# Side chains at a minibinder interface with a molybdopterin synthase subunit

The target is the bacterial molybdopterin synthase sulfur carrier subunit.

Target sequence: MSLKVIVPTPLRPSLNNQDELSVDFEGTLKEFLLSLAQEYPKVSQYIFDDQKEVRKFINFYVNDQDIRDLDSTETILKSGDVLSIVPSIAGGCSGTF

Starting minibinder: SPDDESSYSKEEKQRIYERIAELLIQALEELLKQVENGAEGEVEYEFTEEDLKDLPPWGVEMLKNMNKEMTKEINEELKKKKQ

In silico complex, binder last:
């Protein structure tokens, strides 16, 4: 069993036209993202700013749970987990103003 | 009514949120291309009428607000690089 990574359609050209990756990885989300940035530099531009900080408008879900409700970038990824990389919609839910 | 997010079903709202996410990634890609191409001054992205045609007014407002915040953060990053 491997880690499944789901990306939005516009990022597929940066992932060899894959909308889903199966990766043999266990460790923290932070460690995974650093390894992803090495293998797919263009994806790194979408996720990280020039200071290697995750962009404020990008969010992550592990098994459909927002990582902010977990351990954030220290969240442990295991074989069989599903990681989703998406724009943050949370701020948009407050558009009732 | 089309101006009221709460009048939409959960399934309709989810579809609209997914379209907004798709459009935001499209905007991000274009903004980053402008940065890569050495844009003079600040970068920006405006959605076309075709992009917006399937969104209700509250969805258009949500998308534009999120794009404004995203664009602001990228431009702040550009300022730091130019110091």
């Amino acid at each position: 069993m491997s880690l499944k990574v789901i990306v939005p359609t516009p990022l597929r050209p940066s992932l060899n036209n894959q909308d889903e990756l199966s990766v043999d990885f266990e460790g923290t989300l932070k460690e995974f993202l650093l390894s992803l940035a090495q293998e797919y530099p263009k994806v790194s531009q979408y996720i990280f700013d020039d200071q290697k900080e995750v962009r404020k408008f990008i969010n992550f879900y592990v098994n459909d749970q927002d990582i902010r409700d977990l351990d954030s970038t220290e969240t442990i990824l295991k074989s069989g987990d599903v990681l989703s990389i998406v724009p943050s919609i949370a701020g948009g839910c407050s558009g009732t103003f | 009514s089309p101006d009221d997010e709460s009048s939409y079903s959960k399934e309709e709202k989810q579809r609209i949120y997914e379209r907004i996410a798709e459009l935001l990634i499209q905007a991000l890609e274009e903004l980053l291309k402008q940065v890569e191409n050495g844009a003079e001054g600040e970068v920006e992205y405006e959605f076309t009428e075709e992009d917006l045609k399937d969104l209700p007014p509250w969805g258009v407002e949500m998308l534009k607000n999120m794009n404004k915040e995203m664009t602001k953060e990228i431009n702040e990053e550009l300022k730091k690089k130019k110091q």

Every structure here is a computer model, and every binding outcome is a prediction drawn from those models, not a measurement.

## Helix 3 and the polar side of the site

We begin with K80R, on the binder's helix 3, where Lys80 has no lasting contact with the target. The substitution is predicted to strengthen binding. Arg80 forms a salt bridge with the target's Asp50 and rests against Gln51, while the binder's Lys81 gives up its own bridge to Asp50. Arginine's broad charged tip may simply make the better partner. This mutant becomes the running best.

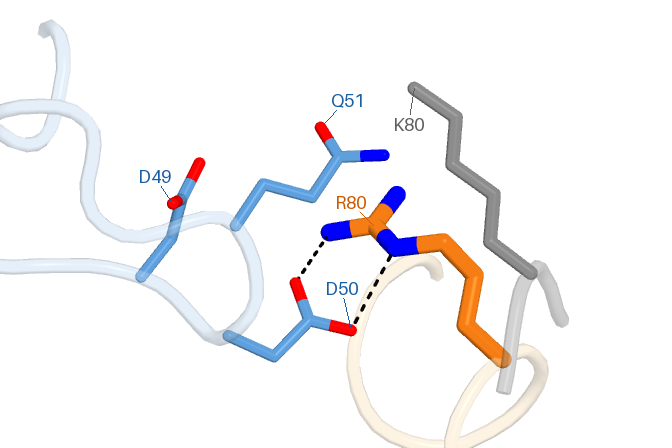
K80R beside the target's Asp49, Asp50 and Gln51, with the old side chain in gray, the new one in orange and target residues in blue. These views use one predicted model apiece and draw its polar contacts as dashes; the text follows the consensus of the predictions, so the two can differ.

On the same helix, E73H replaces a glutamate that lies against the target's Lys56 and Phe57. The mutant is inferior by the score. Its placement on the target is too uncertain to read contacts from, so losing a negative charge near Lys56 is only a possible explanation. We keep Glu73.

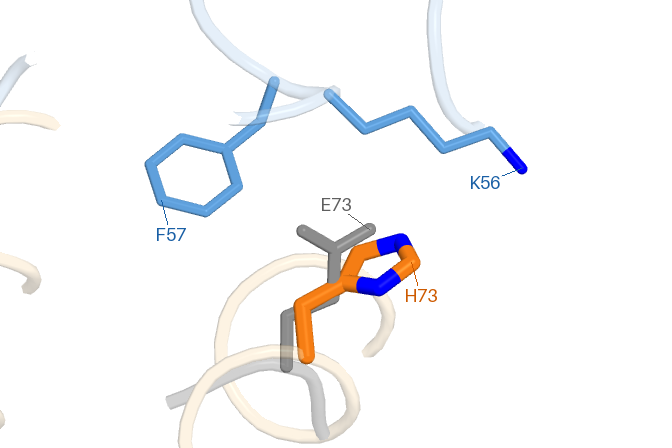
E73H with the target's Lys56 and Phe57.

## Helix 1 and the hydrophobic patch

Now take I25F. The binder's Ile25, on helix 1, touches three target prolines: Pro8, Pro10 and Pro87. Predicted affinity increases sharply. Phe25 keeps all three and also reaches the strand residues Ile58, Ile85 and Val86, suggesting that the ring fills a hydrophobic pocket that isoleucine only covers. Elsewhere, the binder's Ile20 and Met66 gain nonpolar contacts, and its Glu36 loses a salt bridge to the target's Lys42. We carry Phe25 forward.

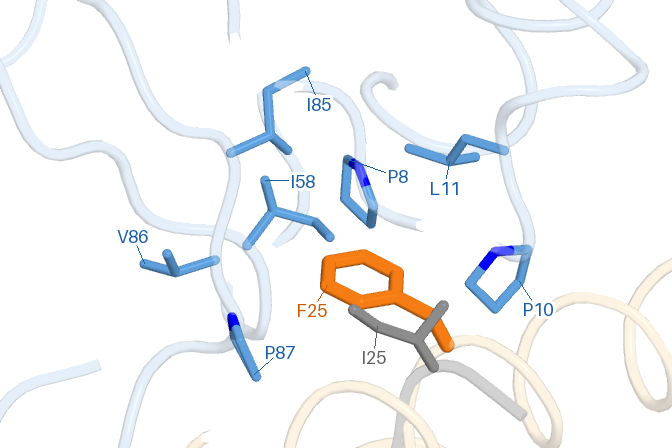
I25F among the target's Pro8, Pro10, Leu11, Ile58, Ile85, Val86 and Pro87.

One turn along, the binder's Leu28 sits against the target's Tyr46 and Phe57, and L28V shortens it. This is predicted to weaken binding. Val28 still touches both rings, so the contacts alone do not explain the result. Valine may fit less snugly, and its branching close to the backbone is less favorable in a helix. Leu28 stays.

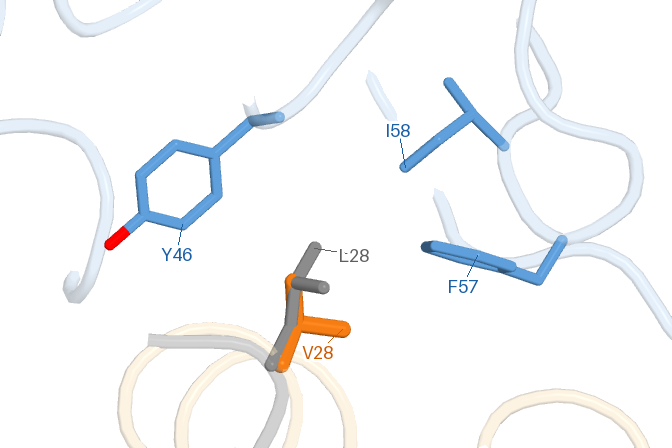
L28V with the target's Tyr46, Phe57 and Ile58.

A21L enlarges a small helix 1 residue that meets the target's Pro87 and Phe97. Predicted affinity decreases. Leu21 holds Pro87 and adds Pro8 and Val86, but it loses Phe97, as do the binder's Tyr17 and Ile20. The binder's Leu24 also shifts from Pro87 to Phe57. The extra bulk seems to disturb how the whole helix sits, and we keep alanine.

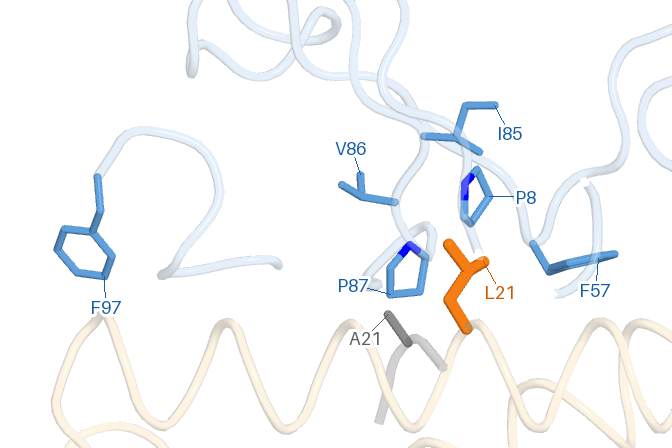
A21L near the target's Pro8, Val86, Pro87 and Phe97.

## Helix 3 and the target's loops

The next mutant is E77Y. The binder's Glu77 lies against the target's Asp49 and Asp50, hydrogen-bonds to the backbone of Asp50 and forms a salt bridge with Arg55, although it also brings its negative charge close to that of Asp50. The substitution is predicted to be very harmful. Tyr77 merely leans on Asp50, and the binder's Glu73 takes up a bridge to Arg55. The original polar bonds apparently outweigh the repulsion, so Glu77 remains.

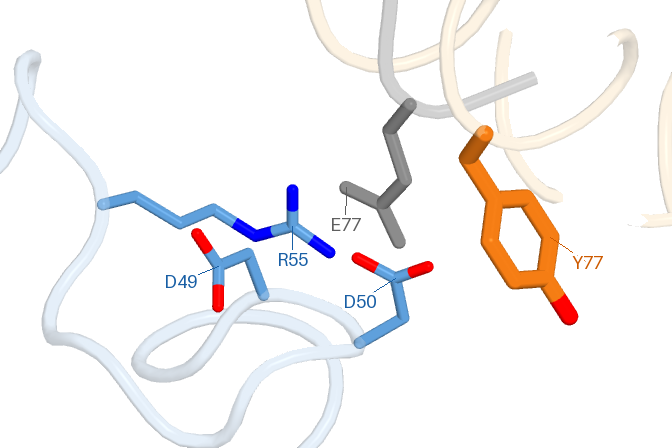
E77Y with the target's Asp49, Asp50 and Arg55.

M66Q puts an amide in place of a binder methionine that nestles among the target's Pro87, Ile89 and Phe97. It is predicted to diminish binding. Gln66 keeps Ile89 and gains a hydrogen bond to the backbone of Ser88, but leaves Pro87 and Phe97. An exposed hydrogen bond competes with water and probably cannot repay the lost hydrophobic packing. We retain Met66.

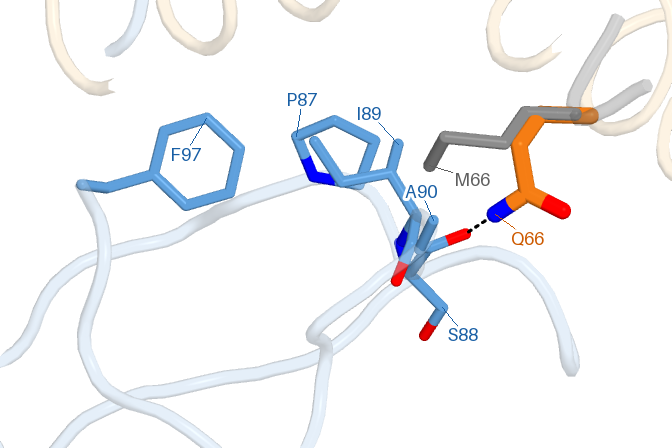
M66Q beside the target's Pro87, Ser88, Ile89 and Phe97.

## Helix 1, from the pocket to Tyr46

Back on helix 1, the binder's Leu32 rests on Gln45 and Tyr46, in a target helix. The L32H mutant is inferior to the running best by the score. His32 touches the same pair, but on binder helix 3, Ile74 comes away from Phe57 and Glu77 from Asp49. A flat, polar ring may fit this spot less well and unsettle the neighboring helix. Leucine stays.

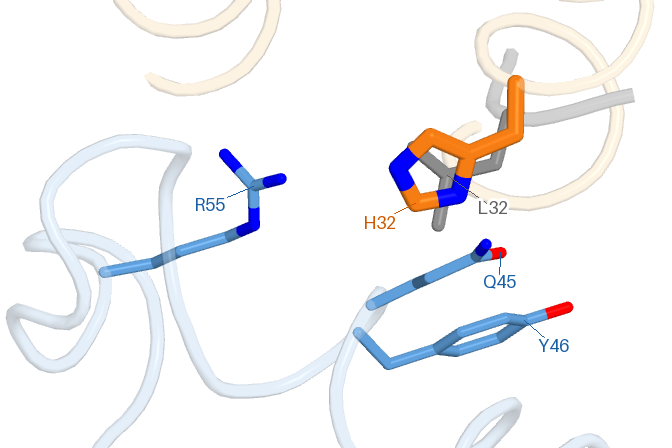
L32H with the target's Gln45, Tyr46 and Arg55.

F25V puts a small branched side chain where the binder's phenylalanine spans the three prolines, Ile58, Ile85 and Val86. Predicted affinity falls steeply. Val25 reaches only the prolines, and the binder's Tyr17, Ile20 and Met66 all lose the target's Phe97. Valine presumably leaves the depth of the pocket empty, and we do not adopt it.

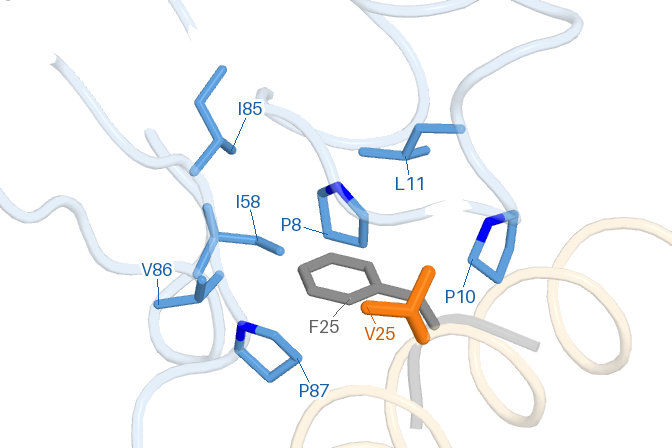
F25V among the target's Pro8, Pro10, Ile58, Ile85, Val86 and Pro87.

E29G removes the side chain of a binder glutamate that lies against the target's Tyr46. The substitution is predicted to boost binding. Gly29 hardly grazes Tyr46, and the binder's Glu36 trades a hydrogen bond with Gln45 for its earlier salt bridge with Lys42. Glycine usually costs a helix some stability, so the gain may come from clearing a bulky, charged group away from the tyrosine. This is our new running best.

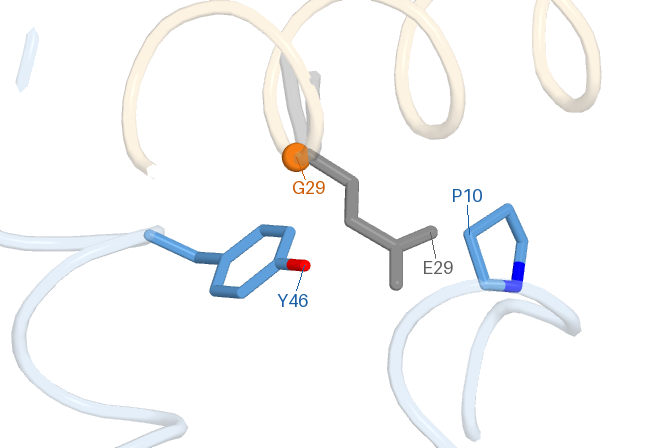
E29G near the target's Pro10 and Tyr46.

In this design, the binder's Phe25 touches the target's Leu11 as well as the prolines, Ile58, Ile85 and Val86. F25I restores the starting residue, and it is predicted to weaken binding greatly. Ile25 meets only Pro10, Tyr46 and Pro87. As with valine, a side chain that branches early seems unable to reach into the pocket. Phenylalanine stays.

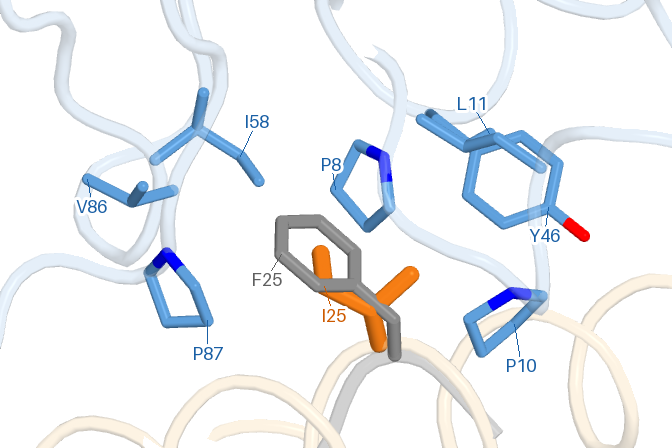
F25I with the target's Pro8, Pro10, Leu11, Tyr46, Ile58, Val86 and Pro87.

L32P places proline in helix 1, where the binder's leucine contacts the target's Gln45 and Tyr46. The mutant is far inferior by the score. Pro32 makes no persistent contact, the binder's Glu36 loses its bridge to Lys42, and its Ile74 leaves Phe57. Proline cannot donate the backbone hydrogen bond a helix needs, so it likely distorts this stretch as well as removing the packing. We set it aside.

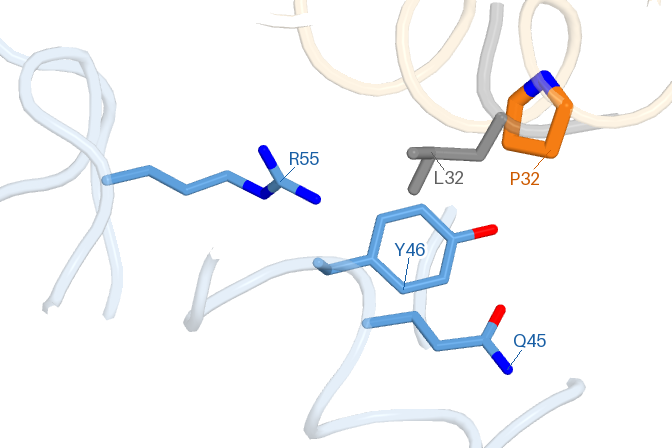
L32P near the target's Gln45, Tyr46 and Arg55.

F25L exchanges the binder's ring, with its contacts to the prolines, Leu11 and the strands, for a flexible aliphatic chain. Predicted affinity decreases, though the drop is milder than with valine or isoleucine. Leu25 holds the three prolines and Leu11 but misses Ile58, Ile85 and Val86. Branching one carbon farther out, it probably mimics part of the ring without matching its reach. We keep Phe25.

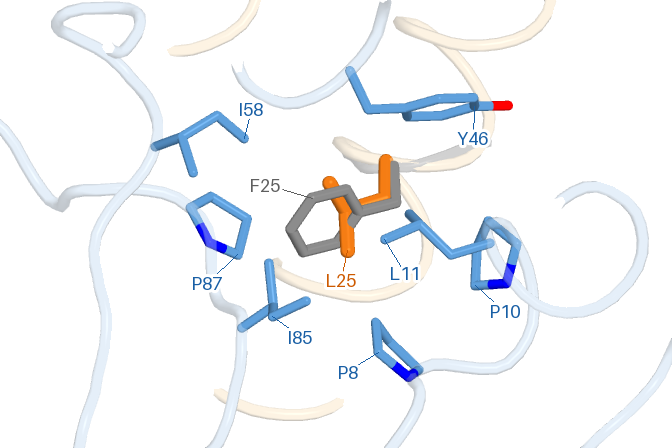
F25L among the target's Pro8, Pro10, Leu11, Ile58, Ile85 and Pro87.

G29A adds a methyl group to the binder's Gly29, which only brushes the target's Tyr46. The substitution is predicted to be harmless, with no clear gain either. Ala29 settles against Tyr46, and the bridge from the binder's Glu36 to Lys42 disappears. That suggests the earlier benefit came more from removing glutamate than from glycine itself or from that bridge. The running best keeps Gly29.

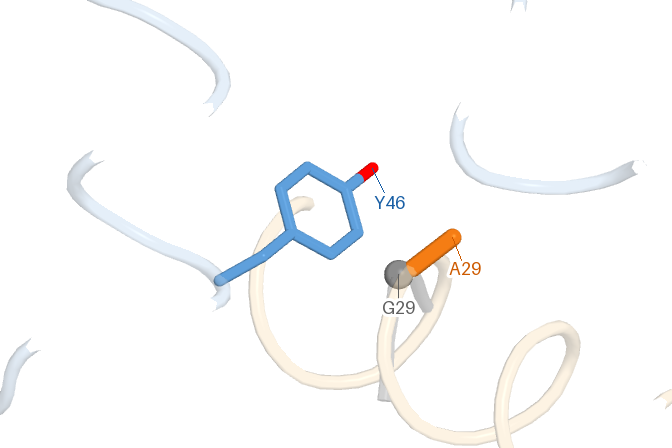
G29A beside the target's Tyr46.

With L32Y, a large aromatic side chain replaces the binder leucine that lies on the target's Gln45 and Tyr46. This is predicted to diminish binding substantially. Tyr32 keeps Gln45 and hydrogen-bonds to Arg55, but it loses Tyr46, and the binder's Glu77 draws away from Asp49. Together with histidine and proline, this suggests that the position prefers a medium-sized, helix-friendly aliphatic residue. Leu32 remains.

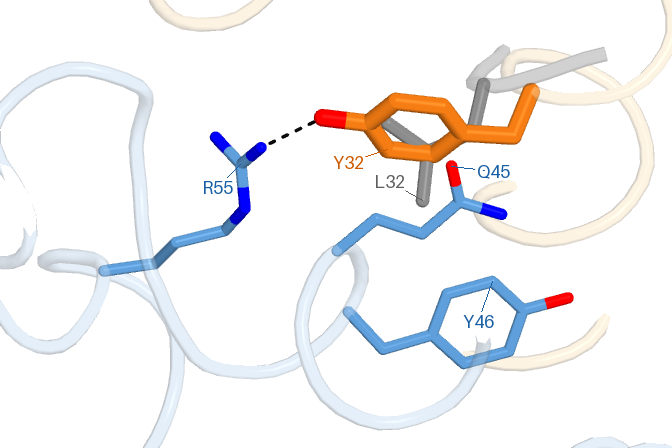
L32Y with the target's Gln45, Tyr46 and Arg55.

F25K introduces a positive charge where the binder's phenylalanine sits among the target's prolines, leucine, isoleucines and valine. It is predicted to be very harmful. The model cannot place this mutant reliably, so its contacts are unknown. Burying a charge in nonpolar surroundings is generally costly, which is a plausible reason here. The running best is unchanged.

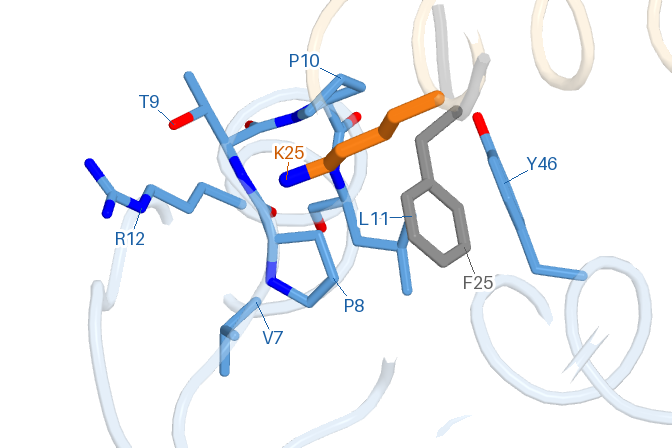
F25K laid onto the earlier design's pose, near the target's Val7, Pro8, Thr9, Pro10, Leu11, Arg12 and Tyr46.

Next door, Q26M changes a binder glutamine that makes only glancing contact with the target's Pro10. Predicted affinity is essentially unchanged. Met26 is just as marginal to Pro10, so the added hydrophobic surface probably has little to bury itself against. We stay with glutamine.

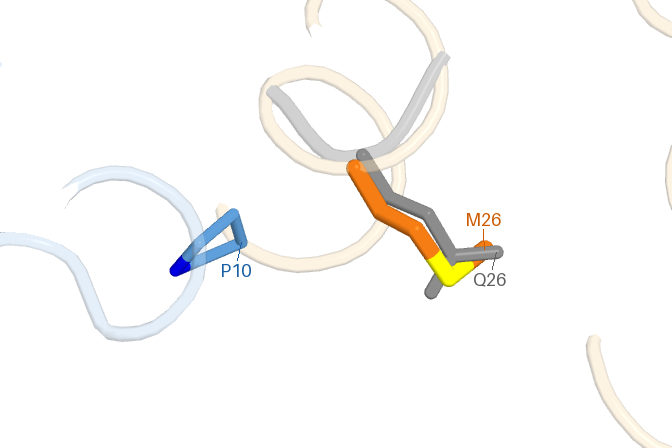
Q26M near the target's Pro10.

F25Y adds a hydroxyl to the binder ring that contacts the target's prolines, Leu11, Ile58, Ile85 and Val86. The substitution is predicted to weaken binding severely. Tyr25 keeps the prolines, Leu11 and Ile58 and picks up Tyr46, but it loses Ile85 and Val86. The hydroxyl likely finds neither room nor a hydrogen-bond partner inside the pocket and displaces the ring. Phe25 stays.

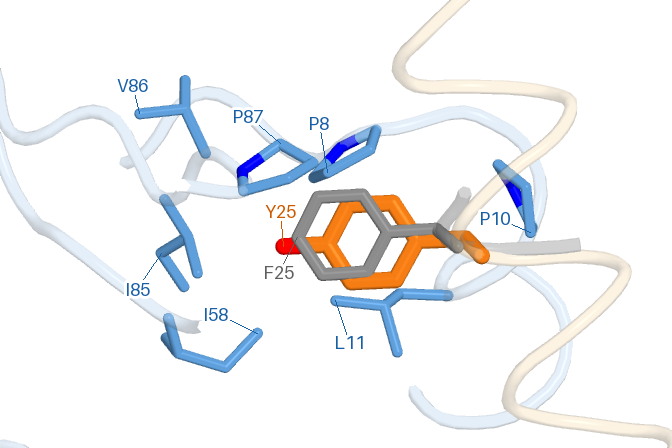
F25Y among the target's Pro8, Pro10, Leu11, Ile58, Ile85, Val86 and Pro87.

## The interface as a whole

The best design overall carries K80R, I25F and E29G. It is far superior to the starting design by the score, and its interface is modeled with confidence.

Final minibinder: SPDDESSYSKEEKQRIYERIAELLFQALGELLKQVENGAEGEVEYEFTEEDLKDLPPWGVEMLKNMNKEMTKEINEELKRKKQ

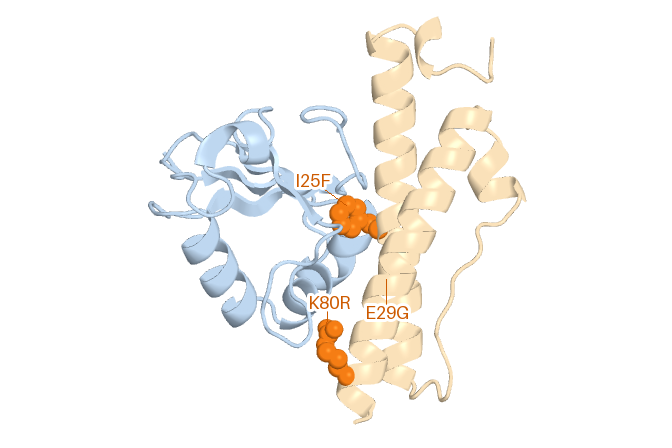
The whole final complex, with the target in pale blue, the binder in pale orange and the side chains that differ from the start as orange spheres.

So what does this target want? Above all, the predictions favor phenylalanine at binder position 25, filling the pocket formed by the target's Pro8, Pro10, Leu11, Ile58, Ile85, Val86 and Pro87. Smaller aliphatic residues appear to underfill it, and a hydroxyl or a charge is strongly disfavored.

Around that anchor, they favor nonpolar side chains of well-matched size: a small Ala21 against the target's Pro87 and Phe97, Leu28 against Tyr46 and Phe57, Leu32 against Gln45 and Tyr46, and Met66 against Pro87, Ile89 and Phe97. At binder position 29, glycine or alanine is preferred to glutamate, while position 26 accepts glutamine and methionine alike. The binder's Tyr17, Ile20, Leu24, Met70 and Ile74 add packing in the model, though none was varied.

On the polar side, the predictions favor the binder's Glu77, bonded to the target's Arg55 and the backbone of Asp50, and Arg80, paired with the side chain of Asp50. Glutamate is also preferred to histidine at binder position 73, for less certain reasons. They argue against extra bulk at position 21, a shorter side chain at 28, histidine, tyrosine or proline at 32, and giving up good hydrophobic packing for a lone hydrogen bond.